Client: The target is a cyanobacterial 2Fe-2S ferredoxin: MQSNSGIKVLICCNRTCRKSGSSRIFEIFKTNPIPEVEVIKVGCLGECGNGPMVLILPEEIWYWQVQPDEVSMIIQKHLRGHSPIKTMLYPKFHHN

My starting antibody Fv is: VH: QVQLQESGPGLVKPSETLSLTCTVSGFSVSSADWHWVRQAPGKGLEWLGVITDSGNTYYNTPFTSRLTISVDTSKNQFSLKLSSVTAADTAVYYCARESQYYLDHWGQGTLVTVSS VL: EIVLTQSPDFQSVTPKEKVTITCRASQSDTLPAHWYQQKPDQSPKLLIKHIYALASGIPSRFSGSGSGTDFTLTINSLEAEDAATYYCQQLLDNTLTFGQGTKLEIK

Folding the sequences together gives this model.
Amino acid sequence: MQSNSGIKVLICCNRTCRKSGSSRIFEIFKTNPIPEVEVIKVGCLGECGNGPMVLILPEEIWYWQVQPDEVSMIIQKHLRGHSPIKTMLYPKFHHN
Amino acid sequence: QVQLQESGPGLVKPSETLSLTCTVSGFSVSSADWHWVRQAPGKGLEWLGVITDSGNTYYNTPFTSRLTISVDTSKNQFSLKLSSVTAADTAVYYCARESQYYLDHWGQGTLVTVSS
Amino acid sequence: EIVLTQSPDFQSVTPKEKVTITCRASQSDTLPAHWYQQKPDQSPKLLIKHIYALASGIPSRFSGSGSGTDFTLTINSLEAEDAATYYCQQLLDNTLTFGQGTKLEIK
Repeated sequence: MQSNSGIKVLICCNRTCRKSGSSRIFEIFKTNPIPEVEVIKVGCLGECGNGPMVLILPEEIWYWQVQPDEVSMIIQKHLRGHSPIKTMLYPKFHHN
Repeated sequence: QVQLQESGPGLVKPSETLSLTCTVSGFSVSSADWHWVRQAPGKGLEWLGVITDSGNTYYNTPFTSRLTISVDTSKNQFSLKLSSVTAADTAVYYCARESQYYLDHWGQGTLVTVSS
Repeated sequence: EIVLTQSPDFQSVTPKEKVTITCRASQSDTLPAHWYQQKPDQSPKLLIKHIYALASGIPSRFSGSGSGTDFTLTINSLEAEDAATYYCQQLLDNTLTFGQGTKLEIK
């Protein structure tokens, strides 16, 4: 397994994001731990209306409108496979 | 190589309008949010306001009645006007670019002195 | 309205020592904080993004962390060139807030 040392996964868990499923997203990450990847609840990432938001550091990759059934793809393709999922990228911060 | 450069008069009389321009090179002014920040001598950073890539403006509460931020896309510039200045407005004024909720590029700053 | 309160306001520090600067946000929800370094007569420079991530070109002796509304900037082994004023910052709803600053001097 490749090292993911220093990776932080920040998940927006404010009231708006929770109504859109971010608590479930956080739970899925916590029950599928990846070595040296830390999953962190934050109250707001500044983009609450476009949530659920997930920010991956240090890469600074933003995913938006994340659904619980999409979390396994983030885990397998991005975090384990080192390949960000282009179709899930937040277009405000990820331009082509 | 994004560069920001403040320009304008270094001396302004009390009660007049302070007017500064930030010239942006290496990046389109229409593609980011742009901030003005100032720093009185020996003091900390004070946020003044922002103009967004869509042209909306947001000002720090004490400046709401006196501050105007605008953009000129043809010159790739954005500007600050602060009316009715007093000695308390003496400061170094910085322009800065916002990226992902932080300010990643700053101008070098220009000192504006308010004095009769 | 967010208020960011830094501690301490001023610290005189010996080279090679570990330095810790804190920033406390008045809001109850965790919002990412960012850090800037400003050396005398210079513009501020971005130091840390989103609580944890070093900005480009920043030495690894700098690190950031956060828990709840408390954020920490750490300099693991202070160098003479680290004498500067440090600011934390948050941005919410198009409103940007700076902490009051922490000045570090070398003994």

Where do they meet?

Consultant: Every structure and outcome here is a computed prediction, untested by experiment. Numbering runs sequentially along each chain, without an antibody scheme.

The target offers strands bearing Lys8, Ile40, Leu55, Leu57, Glu60 and Trp62, and loops including Gly43 to Glu47 and Lys92 to His95. Heavy CDR3 lies against Gly46, Glu47, Glu60, Trp62 and Phe93. Light CDR1 follows the target loop around Cys44, and light CDR2 covers the strands.

Client: What does tyrosine in place of heavy Asp33 do?

Consultant: It is expected to help, and becomes the baseline. In heavy CDR1, the aspartate has no lasting target contact, while the longer tyrosine just reaches target Lys92. Its ring may offer a surface for the lysine's hydrocarbon stem.

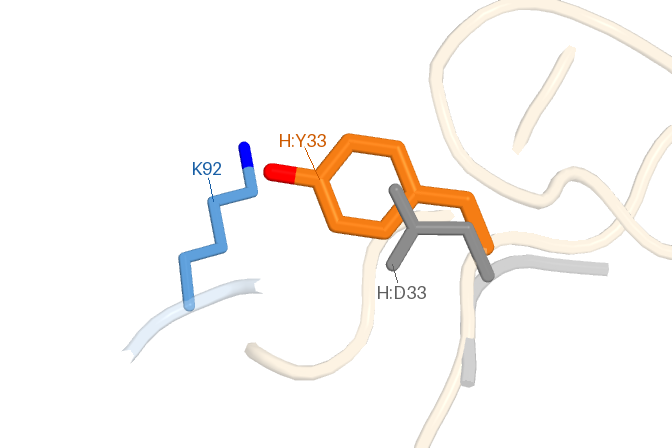
Tyrosine (orange) in place of heavy Asp33 (gray), with target Lys92 (blue). Each close-up shows one of several predicted models, with close polar atoms joined by dashes; the discussion ignores those that don't recur across predictions.

Client: And aspartate in place of both heavy Tyr33 and heavy Ser54?

Consultant: That is expected to hurt badly. The touch on target Lys92 disappears, and heavy position 54, in CDR2, has no steady contact either way. So small a contact change leaves the size of the loss unexplained.

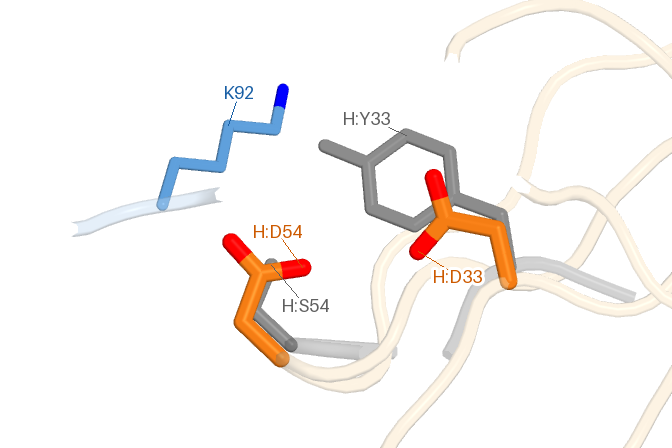
Aspartates in place of heavy Tyr33 and Ser54, with target Lys92.

Client: How about arginine in place of heavy Ser31, with valine in place of light Ala53?

Consultant: The pair is expected to help, and both join the baseline. In light CDR2, valine extends alanine's contact with target Leu57 to Pro58, a nonpolar patch suited to a branched side chain. The arginine grazes target His95, where serine had no partner, and heavy Tyr33 settles against target Lys92. Some contacts elsewhere are lost, and this candidate alone cannot divide the credit.

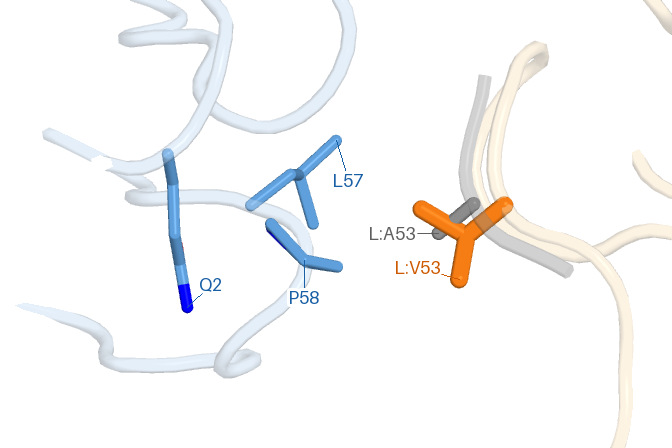
Valine in place of light Ala53, with target Gln2, Leu57 and Pro58.

Client: What about alanine in place of light Val53, alone?

Consultant: This is expected to hurt, so valine contributes and stays. Alanine still meets target Leu57 and Pro58 here, but probably fills the space less well. Heavy Tyr33 also loses its close fit with target Lys92.

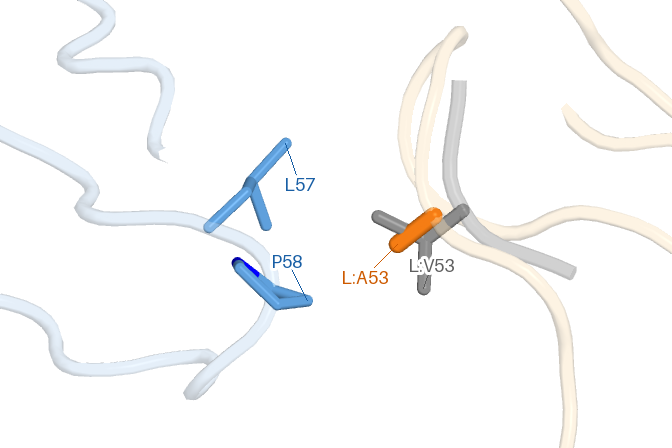
Alanine in place of light Val53, with target Leu57 and Pro58.

Client: Serine in place of heavy Asp53, and glycine in place of light Asp93?

Consultant: Together they are expected to hurt. Heavy position 53 has no steady contact before or after, while light CDR3 loses a faint touch on target Gly46. Glycine might loosen its loop, but the contacts explain little.

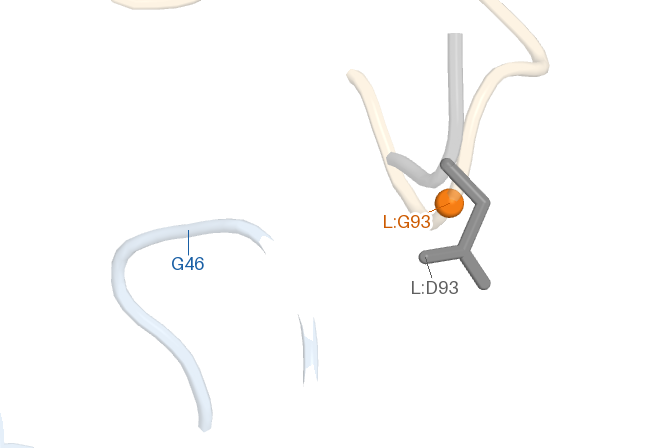
Glycine in place of light Asp93, with target Gly46.

Client: Suppose the light chain takes leucine in place of Thr30, arginine in place of Lys49 and methionine in place of Leu91?

Consultant: That candidate is expected to hurt greatly. Light position 30 keeps its backbone hydrogen bond to target Gly43 but loses the one to Cys44. The framework arginine preserves lysine's salt bridge with target Glu60, and methionine gives up a marginal contact with target Gly46. Disturbed backbone pairing may contribute, though no substitution is isolated.

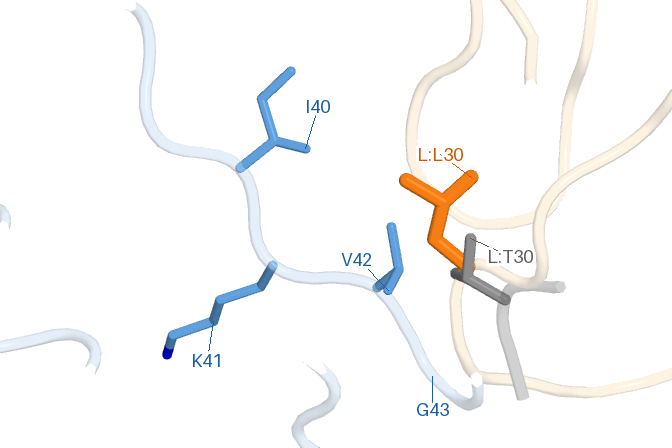
Leucine in place of light Thr30, with target Ile40 through Gly43.

Client: Phenylalanine in place of heavy Tyr101, plus alanine in place of heavy Tyr102?

Consultant: These are expected to hurt. Phenylalanine keeps most of the ring contacts, including target Trp62 and Phe93, but lacks the hydroxyl to hydrogen-bond with target Glu47. Alanine loses the hydrogen bond to target Glu60. Either loss could matter.

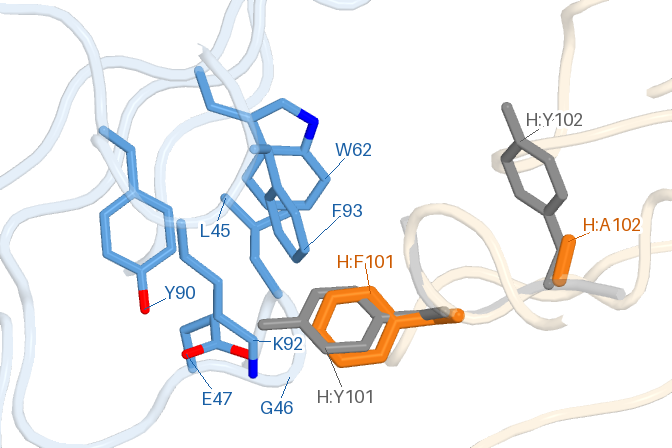
Phenylalanine and alanine in place of heavy Tyr101 and Tyr102, with target residues including Glu47, Trp62 and Phe93.

Client: What follows from arginine in place of light Leu91?

Consultant: It is expected to make little difference, so the baseline keeps leucine. That residue only skims target Gly46 and arginine finds no steady partner, suggesting a peripheral position.

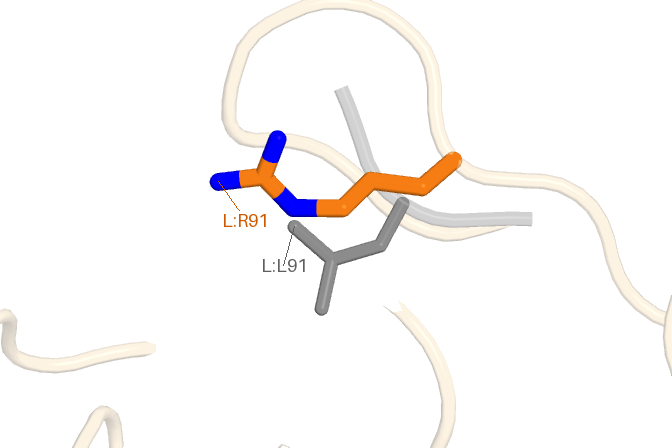
Arginine in place of light Leu91, with no target residue near enough to draw.

Client: On the heavy chain, what of leucine in place of Tyr33, serine in place of Tyr101 and isoleucine in place of Tyr102?

Consultant: They are expected to hurt severely. Leucine only brushes target Lys92, and isoleucine loses target Glu60. Serine trades the ring's broad contact for a hydrogen bond to the backbone of target Leu45. The antibody shifts, and light CDR1 loses contacts with target Cys44 and Leu45, so the rings may jointly steady its position.

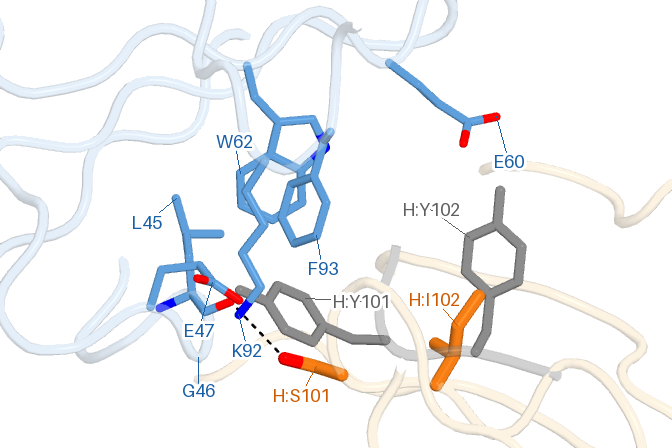
Serine and isoleucine in place of heavy Tyr101 and Tyr102, with target residues including Leu45, Glu47 and Glu60.

Client: And aspartate in place of heavy Tyr33 by itself?

Consultant: On its own it is expected to hurt. Aspartate now forms a salt bridge with target Lys92, yet does worse than the ring resting there. Charge pairing may not repay the cost of shedding water.

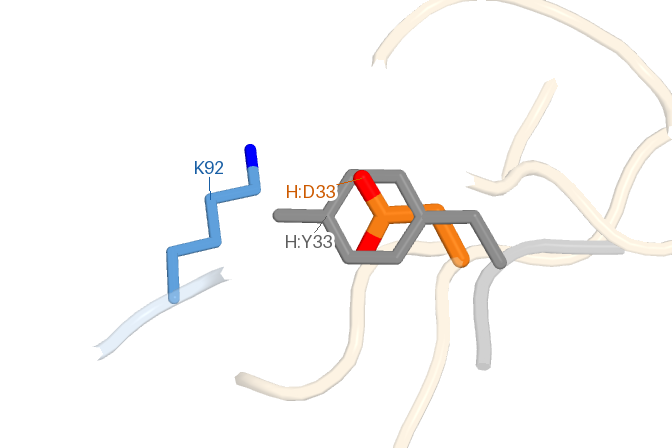
Aspartate in place of heavy Tyr33, with target Lys92.

Client: Phenylalanine in place of heavy Tyr102, with lysine in place of light Tyr52?

Consultant: This pair is expected to hurt a great deal. Without the hydroxyl, heavy position 102 loses its hydrogen bond to target Glu60, and light H50's contact there also fades. Lysine gains a salt bridge to target Glu38 but leaves target Ile40 and remains beside the like-charged target Lys8. The blame could lie with either substitution.

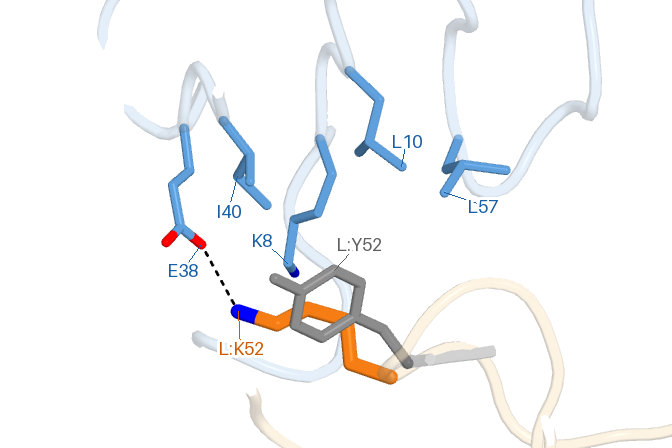
Lysine in place of light Tyr52, with target residues including Lys8, Glu38 and Ile40.

Client: Consider aspartate in place of heavy Gln100, phenylalanine in place of light Leu31 and alanine in place of light Val53.

Consultant: The combination is expected to hurt sharply. In the baseline, the glutamine hydrogen-bonds to target Trp62 and the Glu60 backbone, the leucine rests on target Cys44, and the valine covers target Leu57 and Pro58. The candidate cannot be placed reliably on the target, so there are no new contacts to interpret.

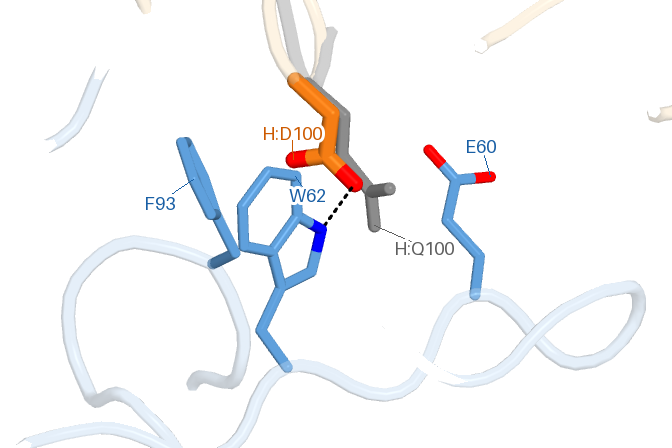
Aspartate in place of heavy Gln100, with target Glu60, Trp62 and Phe93.

Client: Lysine in place of heavy Tyr101, and asparagine in place of light Tyr52?

Consultant: These are expected to hurt badly. Lysine pairs with target Glu47 and bonds to the Gly46 backbone, but abandons target Trp62 and Phe93 and brings positive charge near target Lys92. Asparagine keeps target Lys8 but loses Ile40. Lost nonpolar contact and repulsion plausibly outweigh the new bonds.

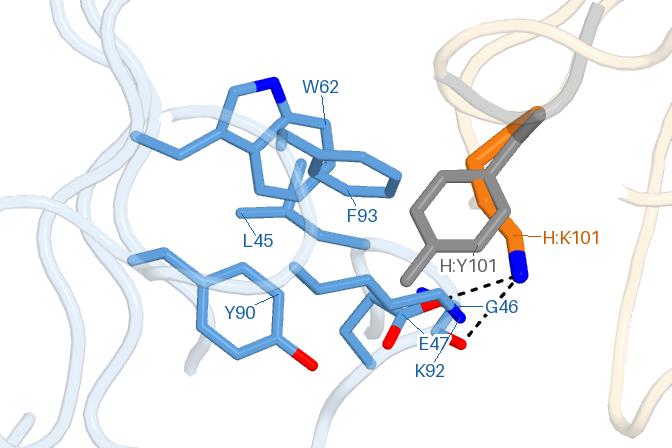
Lysine in place of heavy Tyr101, with target residues including Gly46, Glu47 and Lys92.

Client: What about leucine in place of heavy Tyr101, valine in place of light Thr30 and proline in place of light Leu31?

Consultant: This set is expected to help, and all three enter the baseline. Leucine stays against target Gly46, Glu47 and Phe93, but loses Leu45, Trp62 and the Glu47 hydrogen bond. The light residues now only skim target Gly43 to Gly46, without the earlier backbone bonds. These contacts do not explain the gain. Proline might stiffen light CDR1 usefully, but no single substitution can be credited.

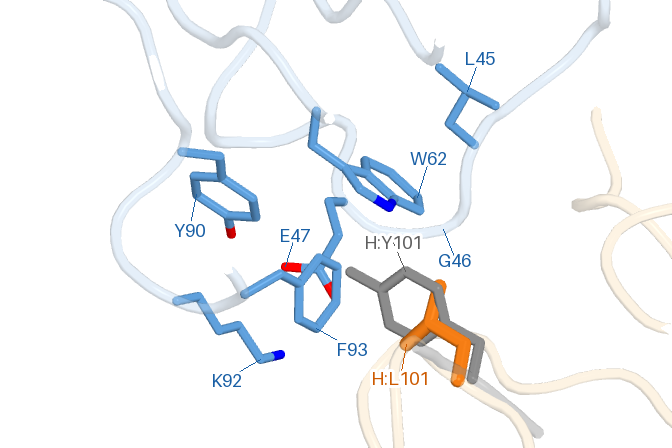
Leucine in place of heavy Tyr101, with target residues including Gly46, Glu47 and Phe93.

Client: And valine in place of heavy Gln100?

Consultant: It is expected to hurt greatly, so glutamine stays. Valine still lies against target Glu60, Trp62 and Phe93, but the hydrogen bonds to Trp62 and the Glu60 backbone vanish. Glutamine's reach and amide therefore seem important.

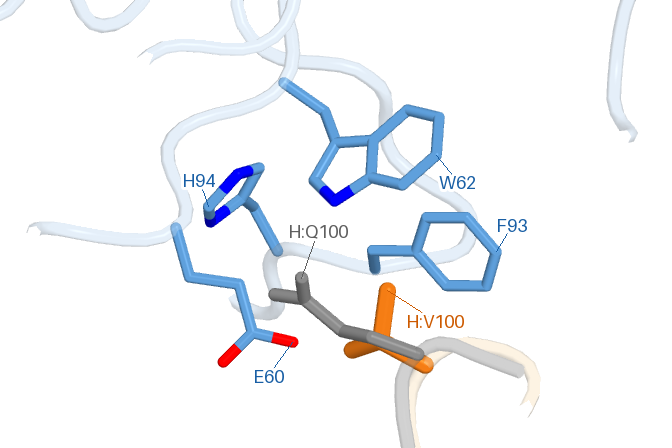
Valine in place of heavy Gln100, with target Glu60, Trp62, Phe93 and His94.

Client: Which design comes out best?

Consultant: The one with heavy Arg31, Tyr33 and Leu101 and light Val30, Pro31 and Val53. It is predicted to be far better than the start, with a confidently modelled interface: VH: QVQLQESGPGLVKPSETLSLTCTVSGFSVSRAYWHWVRQAPGKGLEWLGVITDSGNTYYNTPFTSRLTISVDTSKNQFSLKLSSVTAADTAVYYCARESQLYLDHWGQGTLVTVSS VL: EIVLTQSPDFQSVTPKEKVTITCRASQSDVPPAHWYQQKPDQSPKLLIKHIYVLASGIPSRFSGSGSGTDFTLTINSLEAEDAATYYCQQLLDNTLTFGQGTKLEIK

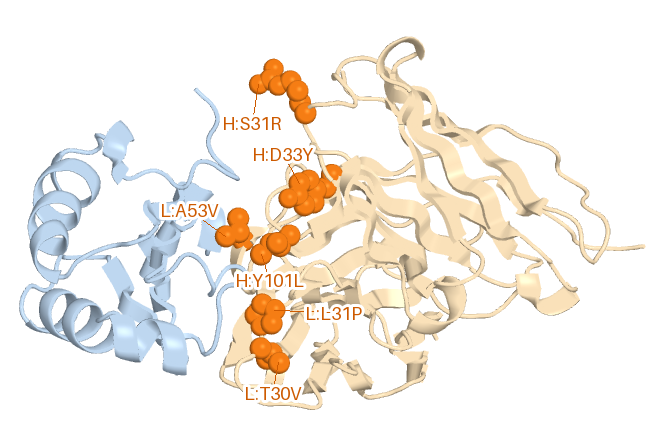
The final complex, with the target pale blue, the antibody pale orange and side chains that differ from the start as orange spheres.

Client: So what does this target want from a binder?

Consultant: The predictions most clearly favor glutamine at heavy 100, bonding to target Glu60 and Trp62. Single substitutions also support tyrosine at heavy 33 against target Lys92, and valine at light 53 over target Leu57 and Pro58.

Combined substitutions suggest keeping heavy Tyr102, which joins light Lys49 and His50 around target Glu60, and light Tyr52 across target Lys8 and Ile40. Heavy 101 appears to suit a bulky, uncharged side chain: tyrosine, or leucine alongside light Val30 and Pro31.

The predictions disfavor removing the heavy Gln100 amide, or trading these tyrosines for charged residues, even where a salt bridge forms.